Biochemist: The target is a DUF370 domain-containing protein from Bacillota: MFLHVGDDVVVSLKDLILILDLRSAAHAEATRTFLRRCAAEGRVLSGSEANAKSVVVTRDGVHYSPISSLTLMRRANLLRQALPGQLVW

The starting antibody Fv, its heavy (HC) and light (LC) chains each numbered sequentially, is: VH: EVQLVESGGGLVQPGGSLRLSCAASGFTFSDYDAHWVRQAPGKGLEWVGWIEVFKRYTDYADSVKGRFTISADTSKNTAYLQMNSLRAEDTAVYYCAREDDDLDYWGQGTLVTVSS VL: DIQMTQSPSSLSASVGDRVTITCRASQDIRDFLAWYQQKPGKAPKLLIYSTSTLQSGVPSRFSGSGSGTDFTLTISSLQPEDFATYYCQQDYKLPWTFGQGTKVEIK

In silico complex, binder last:
């Protein structure tokens, strides 16, 4: 199952760790420090910070996304509901 | 400027069909989800269904499931609502809306009247 | 389906009044709650998402609060342009559902 995170980029749900909201004024300095470390370590896998609304964190690194964190979370939850044999409301 | 424009509404007899269009501009259409929401005259808002444009995933309210189909044409930046087997209770203004967080931009609406 | 119930169905108020509208969900929706404003003959306009986050361009006199099943929209000082119908909406689970609306009228 793959989550569309903007443009032509998809992420496997198995690799998804969390989704960060970049537009919140309340986002912590820890988030900025984390993302600077990802950039320094070559773990920014796709996207541009300049237009990003969210960051998709995976096992291998991060994706900057133009899609809001709320929309991405909803998409991820719907994909889990679509899995064979899963009954979720 | 983000813009959504519905078209295709009109008068139709019960049992008939109608196709609504939602032309989008000012944003990357395939990045967003499109929703259809309707409002019967003098009544509240009712969610009809949605499409994740990139993957073509859809879902519908029970009241329209099996009769209505949502699709998208990314080459035209347009979402569609195909309405079949129309009933009097389907009479409403139909809005399309873009999802970014929630429904942040809406079209002006198009009126569908189902009457003998 | 998650049912959304607004209270009151209508109210009359004067310019400058503090207005409070409540919305109750039939089950826990965490903070997945939006508020919309609709004027006659117009499309709804998003005011607040995620319970308390103001949409861009929305005046600061609007605020939202709550969690779980009980939510509140507050207009701290009603202005002439705020006379409209207000809807809550849950985006926790499909199908998305709206409250029945609260009409705010001039006293």
């Amino acid at each position: 199952m793959f989550l569309h995170v903007g443009d032509d980029v998809v992420v496997s749900l198995k690799d998804l760790i969390l989704i960060l909201d970049l537009r919140s004024a309340a986002h912590a300095e820890a988030t900025r420090t984390f993302l600077r470390r990802c950039a320094a370590e070559g773990r920014v896998l796709s996207g541009s910070e300049a237009n990003a609304k969210s960051v998709v964190v995976t096992r291998d690194g991060v994706h900057y996304s133009p899609i809001s964190s709320l929309t991405l979370m909803r998409r991820a939850n719907l994909l889990r509901q679509a899995l064979p044999g899963q009954l979720v409301w | 400027e983000v813009q959504l424009v519905e078209s295709g509404g009109g008068l139709v007899q019960p049992g008939g069909s109608l196709r609504l269009s939602c032309a989008a501009s000012g944003f990357t259409f395939s990045d967003y989800d499109a929703h259809w929401v309707r409002q019967a005259p003098g009544k509240g808002l009712e969610w009809v269904g949605w499409i994740e444009v990139f993957k073509r995933y859809t879902d519908y309210a029970d009241s329209v499931k099996g009769r209505f189909t949502i699709s998208a044409d990314t080459s035209k930046n347009t979402a569609y609502l195909q309405m079949n087997s129309l009933r009097a209770e389907d009479t409403a203004v139909y809005y399309c809306a873009r999802e970014d967080d929630d429904l942040d931009y809406w079209g002006q609406g198009t009126l569908v009247t189902v009457s003998s | 389906d998650i049912q959304m119930t607004q209270s009151p169905s209508s109210l009359s108020a004067s310019v400058g009044d503090r207005v409070t509208i409540t919305c109750r969900a039939s089950q826990d929706i965490r903070d997945f709650l939006a508020w919309y404003q609709q004027k006659p003959g117009k499309a709804p306009k998003l005011l607040i998402y995620s319970t308390s986050t103001l949409q861009s361009g929305v005046p600061s006199r609007f605020s939202g609060s709550g969690s779980g099943t009980d939510f509140t929209l507050t207009i701290s000082s009603l202005q002439p342009e705020d006379f409209a119908t207000y809807y809550c909406q849950q985006d926790y689970k499909l199908p998305w559902t709206f409250g029945q609306g609260t009409k705010v009228e001039i006293k």

Structural biologist: Every structure and outcome here is a model's prediction, not an experimental measurement.

Biochemist: What does HC S30K + LC Y92A do?

Structural biologist: Computed binding goes up, making this mutant the baseline. HC S30 only grazes target H4, whereas lysine rests against target D7 and forms salt bridges with D7 and D8. LC 92 goes from no stable contact to brushing target W89. The charge pairing plausibly helps, but neither change is tested alone.

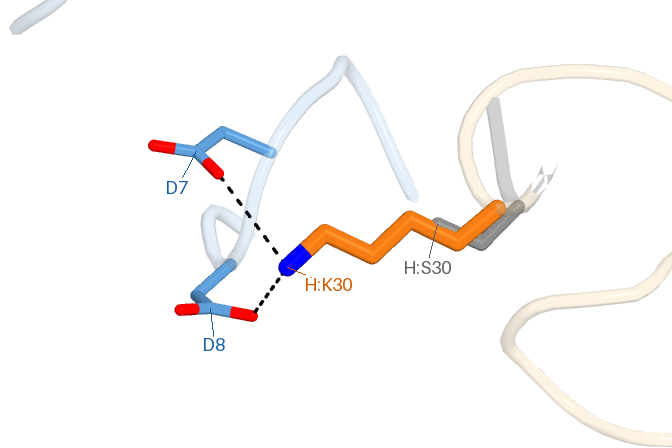
HC S30K beside target D7 and D8, with the old side chain gray, the new orange and the target blue. Throughout, dashed lines are the polar contacts of just the one model drawn; only those that persist from model to model count as bonds in the text.

Biochemist: And HC D31P + LC D91Q?

Structural biologist: That mutant ranks far lower. In the baseline, HC D31 nestles against target G6 and I67 and hydrogen-bonds to D7's backbone, while its own backbone bonds to target R75. LC D91 forms a salt bridge with target R74. The mutant cannot be placed reliably, so its contacts are unknown.

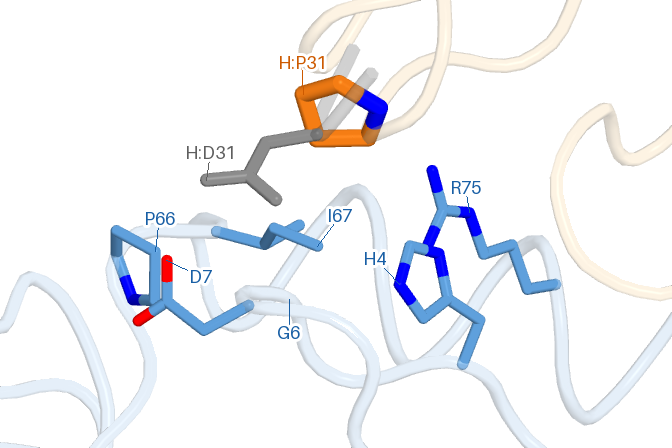
HC D31P with target G6, D7, I67 and R75.

Biochemist: What about LC D91G?

Structural biologist: It is predicted to be neutral, so the aspartate stays. Glycine trades the packing and salt bridge with target R74 for a backbone hydrogen bond. That bridge seems dispensable, which casts suspicion on the preceding proline.

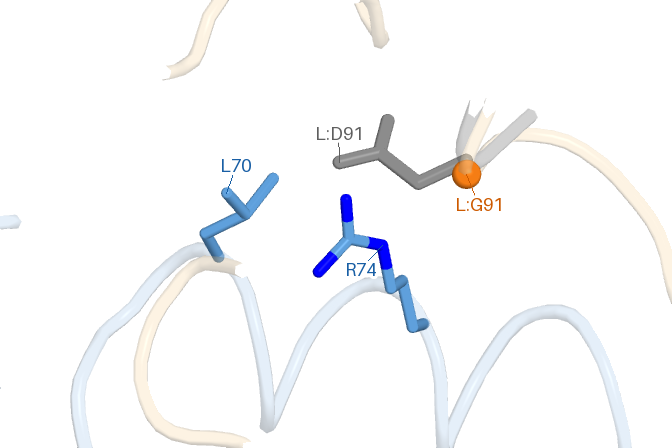
LC D91G near target L70 and R74.

Biochemist: How does HC Y32F fare?

Structural biologist: It ranks higher and joins the baseline. Tyrosine only skims target K53, P66 and R75, while phenylalanine settles against I67. Removing the hydroxyl probably suits that hydrophobic neighbor.

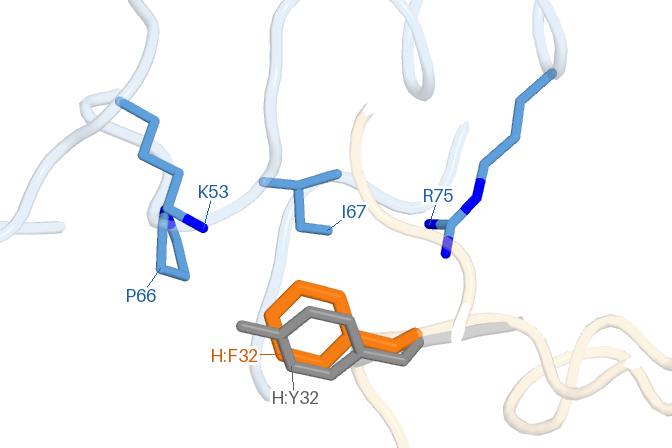
HC Y32F among target K53, P66, I67 and R75.

Biochemist: What happens with HC K55S?

Structural biologist: Computed binding goes down. Lysine hydrogen-bonds to the backbone of target F2; serine, presumably too short, finds no lasting partner. HC K30 also stops packing against target D7.

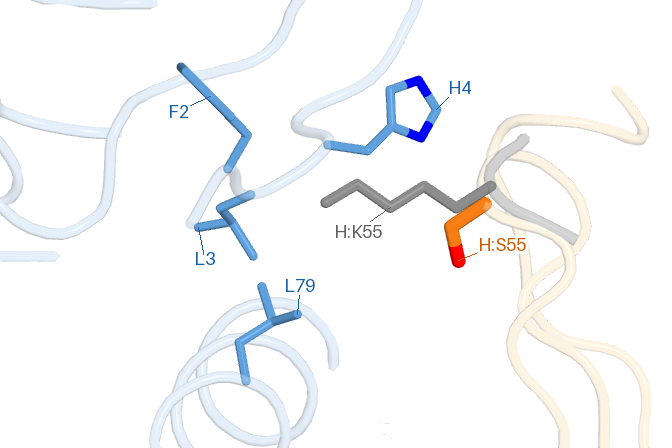
HC K55S near target F2, L3, H4 and L79.

Biochemist: And next door, HC F54L?

Structural biologist: The change is predicted to be strongly deleterious. The ring covers target H4, D8 and V10, but leucine reaches only H4. HC K55 and HC D100 lose hydrogen bonds to the target backbone, and new ones from HC K30 and HC E52 to target H4 apparently cannot compensate.

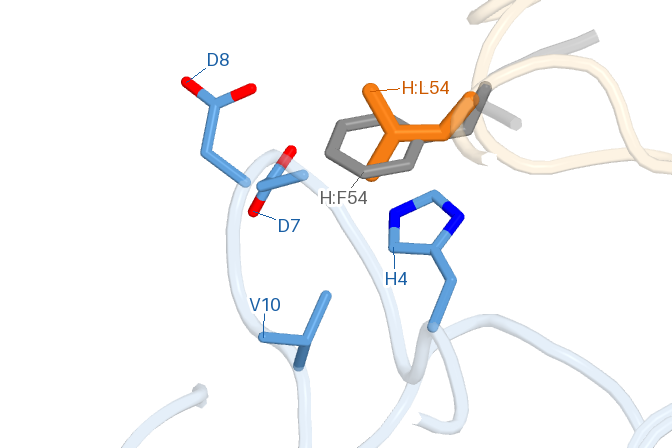
HC F54L with target H4, D7, D8 and V10.

Biochemist: How about HC D31R?

Structural biologist: Computed binding goes down sharply, with no trustworthy arrangement of the complex. Arginine might look suited to nearby target D7, but it is probably too large for the aspartate's niche at target G6 and I67, and may repel R75.

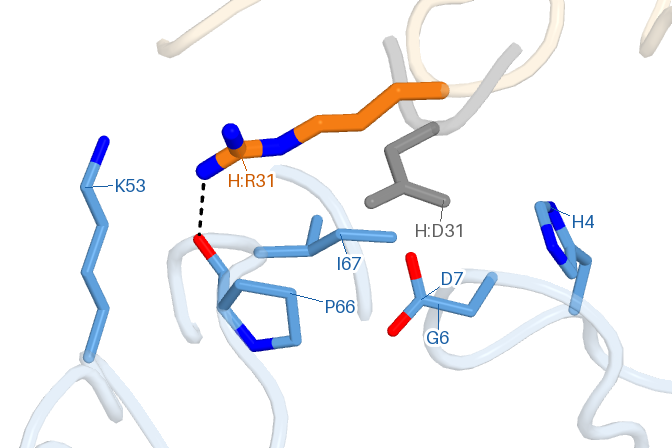
HC D31R with target G6, D7, K53 and I67.

Biochemist: What does HC F32L give?

Structural biologist: It ranks lower. Leucine gives up the ring's contact with target I67 and merely brushes R75, while HC D100 loses its hydrogen bonds to target S68. Hydrophobicity alone seems insufficient here.

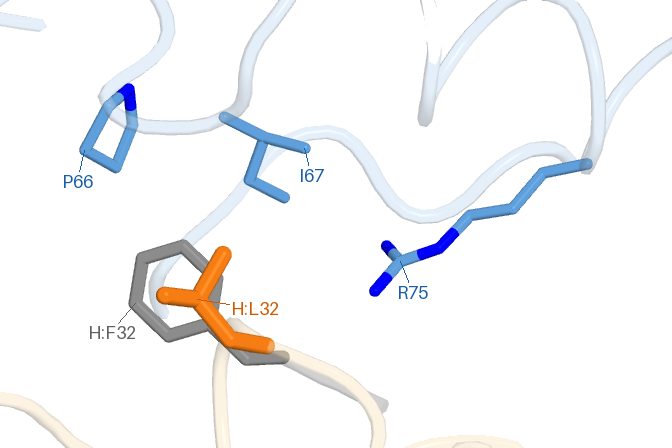
HC F32L beside target P66, I67 and R75.

Biochemist: And HC F32D + HC D101R?

Structural biologist: This pair ranks much lower. Aspartate at HC 32 abandons target I67 and scarcely reaches K53. HC D101 normally pairs with target R23 and hydrogen-bonds to S68, T71 and R74; arginine instead bridges to target D21 while lying against the like-charged R23. The antibody shifts, losing further contacts, and the two changes' effects cannot be separated.

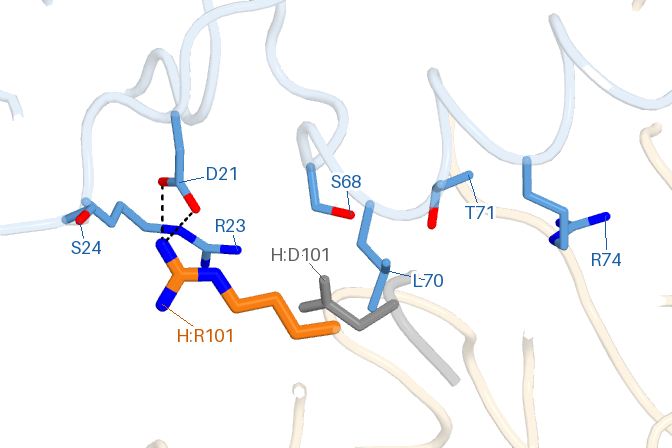
HC D101R with target D21, R23, S68, T71 and R74.

Biochemist: What about HC E52Q?

Structural biologist: It is predicted to be beneficial and is carried forward. Glutamine still lies against target R75 but loses glutamate's salt bridge, so the contacts do not explain the gain. Perhaps, with HC D33 already pairing with that arginine, burying another acid is costly.

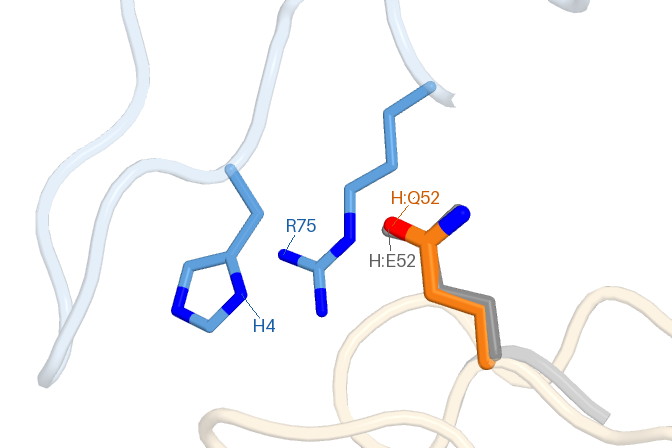
HC E52Q beside target H4 and R75.

Biochemist: How does HC D31Y + HC D100H compare?

Structural biologist: Computed binding goes far down. Tyrosine leaves the aspartate's site at target G6 and I67 for H4 and D8. Histidine contacts target I67 and R75, replacing a salt bridge to K53 and hydrogen bonds to S68. The antibody repositions, and HC K30 loses both salt bridges. Either change could be responsible.

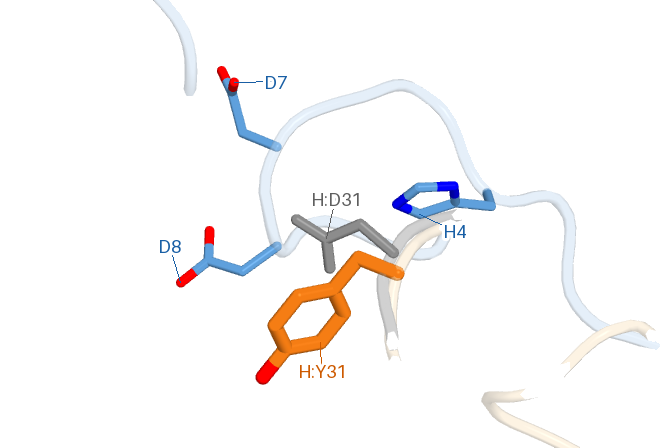
HC D31Y near target H4, D7 and D8, with the old binder overlaid on the new pose.

Biochemist: And LC R30S?

Structural biologist: It ranks about level, leaving the baseline unchanged. Arginine hardly meets target W89 and serine makes no consistent contact, so little seems at stake.

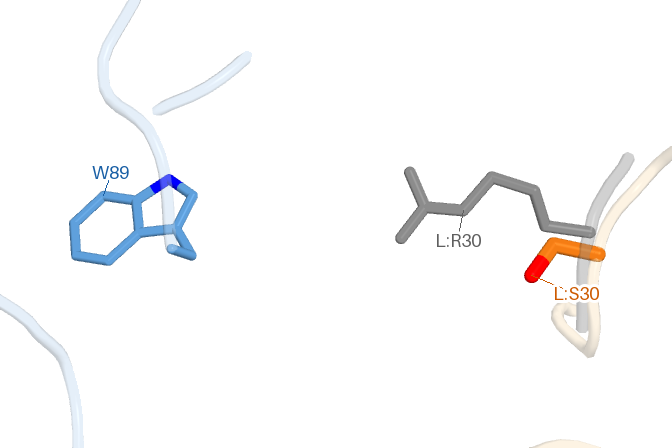
LC R30S near target W89.

Biochemist: What does HC D100R do?

Structural biologist: It is predicted to be highly deleterious. Aspartate pairs with target K53 and hydrogen-bonds to S68, whereas the mutant has no dependable placement. A long, positive side chain would plausibly repel that lysine and crowd the serine.

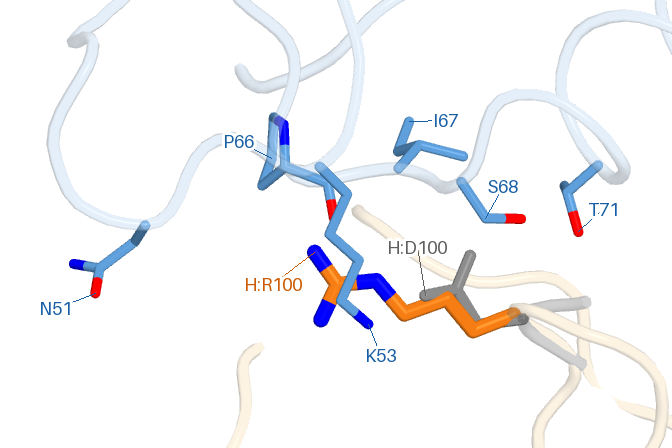
HC D100R overlaid on the earlier design's pose, near target K53, I67 and S68.

Biochemist: How about HC D101T + LC D91W?

Structural biologist: Together they rank lower. Threonine keeps hydrogen bonds to target S68 and T71, and both new residues lean on target L70, which LC F32 releases. Both aspartates' salt bridges, to target R23 and R74, disappear, as does HC D102's to R74. The new packing apparently cannot cover those losses.

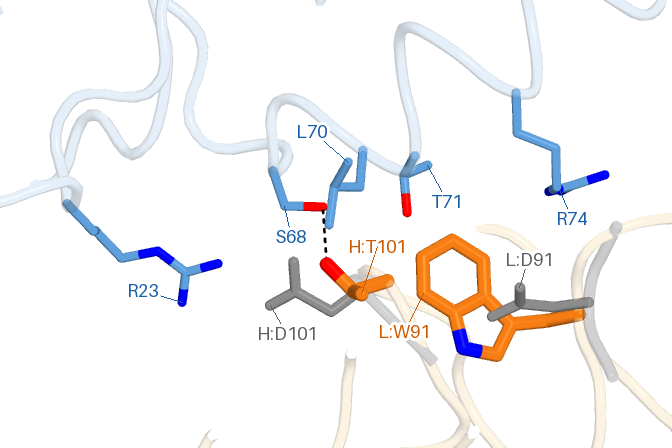
HC D101T + LC D91W with target R23, S68, L70, T71 and R74.

Biochemist: And HC D100A + HC D101G?

Structural biologist: Computed binding goes down steeply, and the complex's geometry becomes uncertain. The changes remove the carboxylates facing target K53 and R23, and glycine may loosen the loop around target S68. Their separate contributions are unknown.

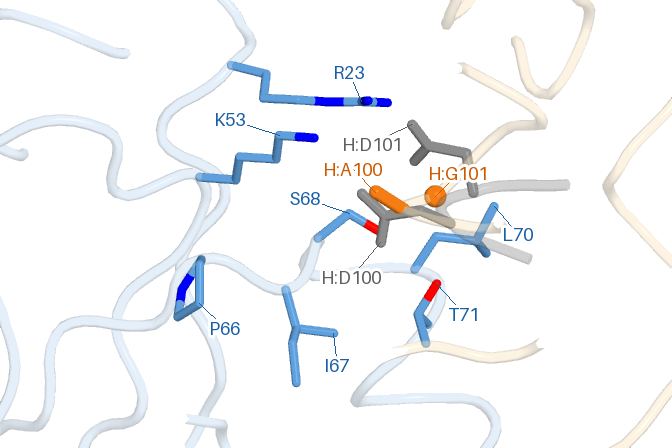
HC D100A + HC D101G with target R23, K53 and S68.

Biochemist: What happens with HC F32Y?

Structural biologist: The reversion ranks lower, so phenylalanine remains. Tyrosine loses target I67, only glancing off P66 and R75, and HC D100 no longer packs against target S68. Again the hydroxyl seems unwelcome.

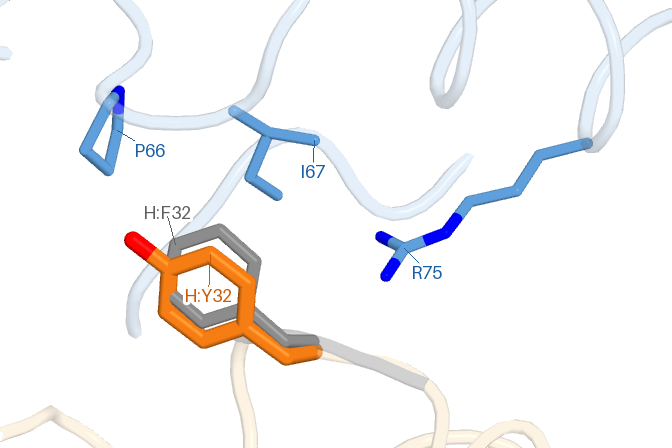
HC F32Y beside target P66, I67 and R75.

Biochemist: Which design is best overall?

Structural biologist: HC S30K + HC Y32F + HC E52Q + LC Y92A, which ranks far higher than the start and has a confidently predicted interface: VH: EVQLVESGGGLVQPGGSLRLSCAASGFTFKDFDAHWVRQAPGKGLEWVGWIQVFKRYTDYADSVKGRFTISADTSKNTAYLQMNSLRAEDTAVYYCAREDDDLDYWGQGTLVTVSS VL: DIQMTQSPSSLSASVGDRVTITCRASQDIRDFLAWYQQKPGKAPKLLIYSTSTLQSGVPSRFSGSGSGTDFTLTISSLQPEDFATYYCQQDAKLPWTFGQGTKVEIK

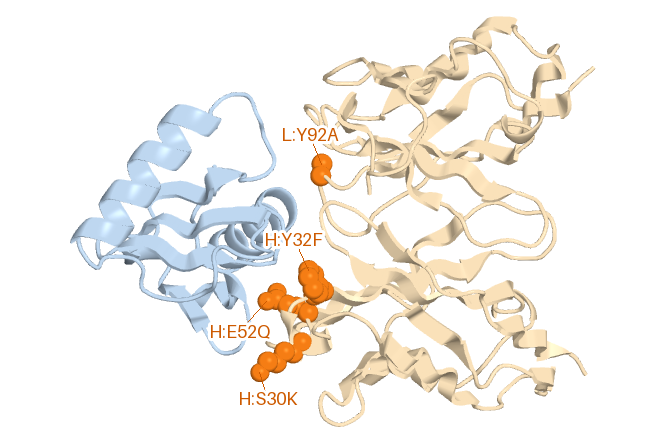
The final complex, target pale blue and binder pale orange, with side chains that differ from the start as orange spheres.

Biochemist: So what does this target want from a binder?

Structural biologist: The predictions favor an acidic third heavy-chain loop: HC D100 facing target K53, HC D101 facing target R23, both bonding to target S68, and HC E99 and HC D102 facing target R74. They also favor compact HC D31, phenylalanine at HC 32 against target I67 and at HC 54 over target H4 and D8, lysine at HC 55 reaching the target backbone, and neutral glutamine at HC 52.

HC K30 complements target D7 and D8, though its benefit is seen only alongside LC Y92A. Hydrophobic contacts from HC W50, HC Y57, LC F32 and LC L94 to the target's helical leucines remain untested, while LC 30 tolerates serine and LC 91 glycine. The predictions argue against arginine at HC 31 or HC 100, removing the aspartates at HC 100 and HC 101, swapping either heavy-chain interface phenylalanine for leucine, and restoring the hydroxyl at HC 32.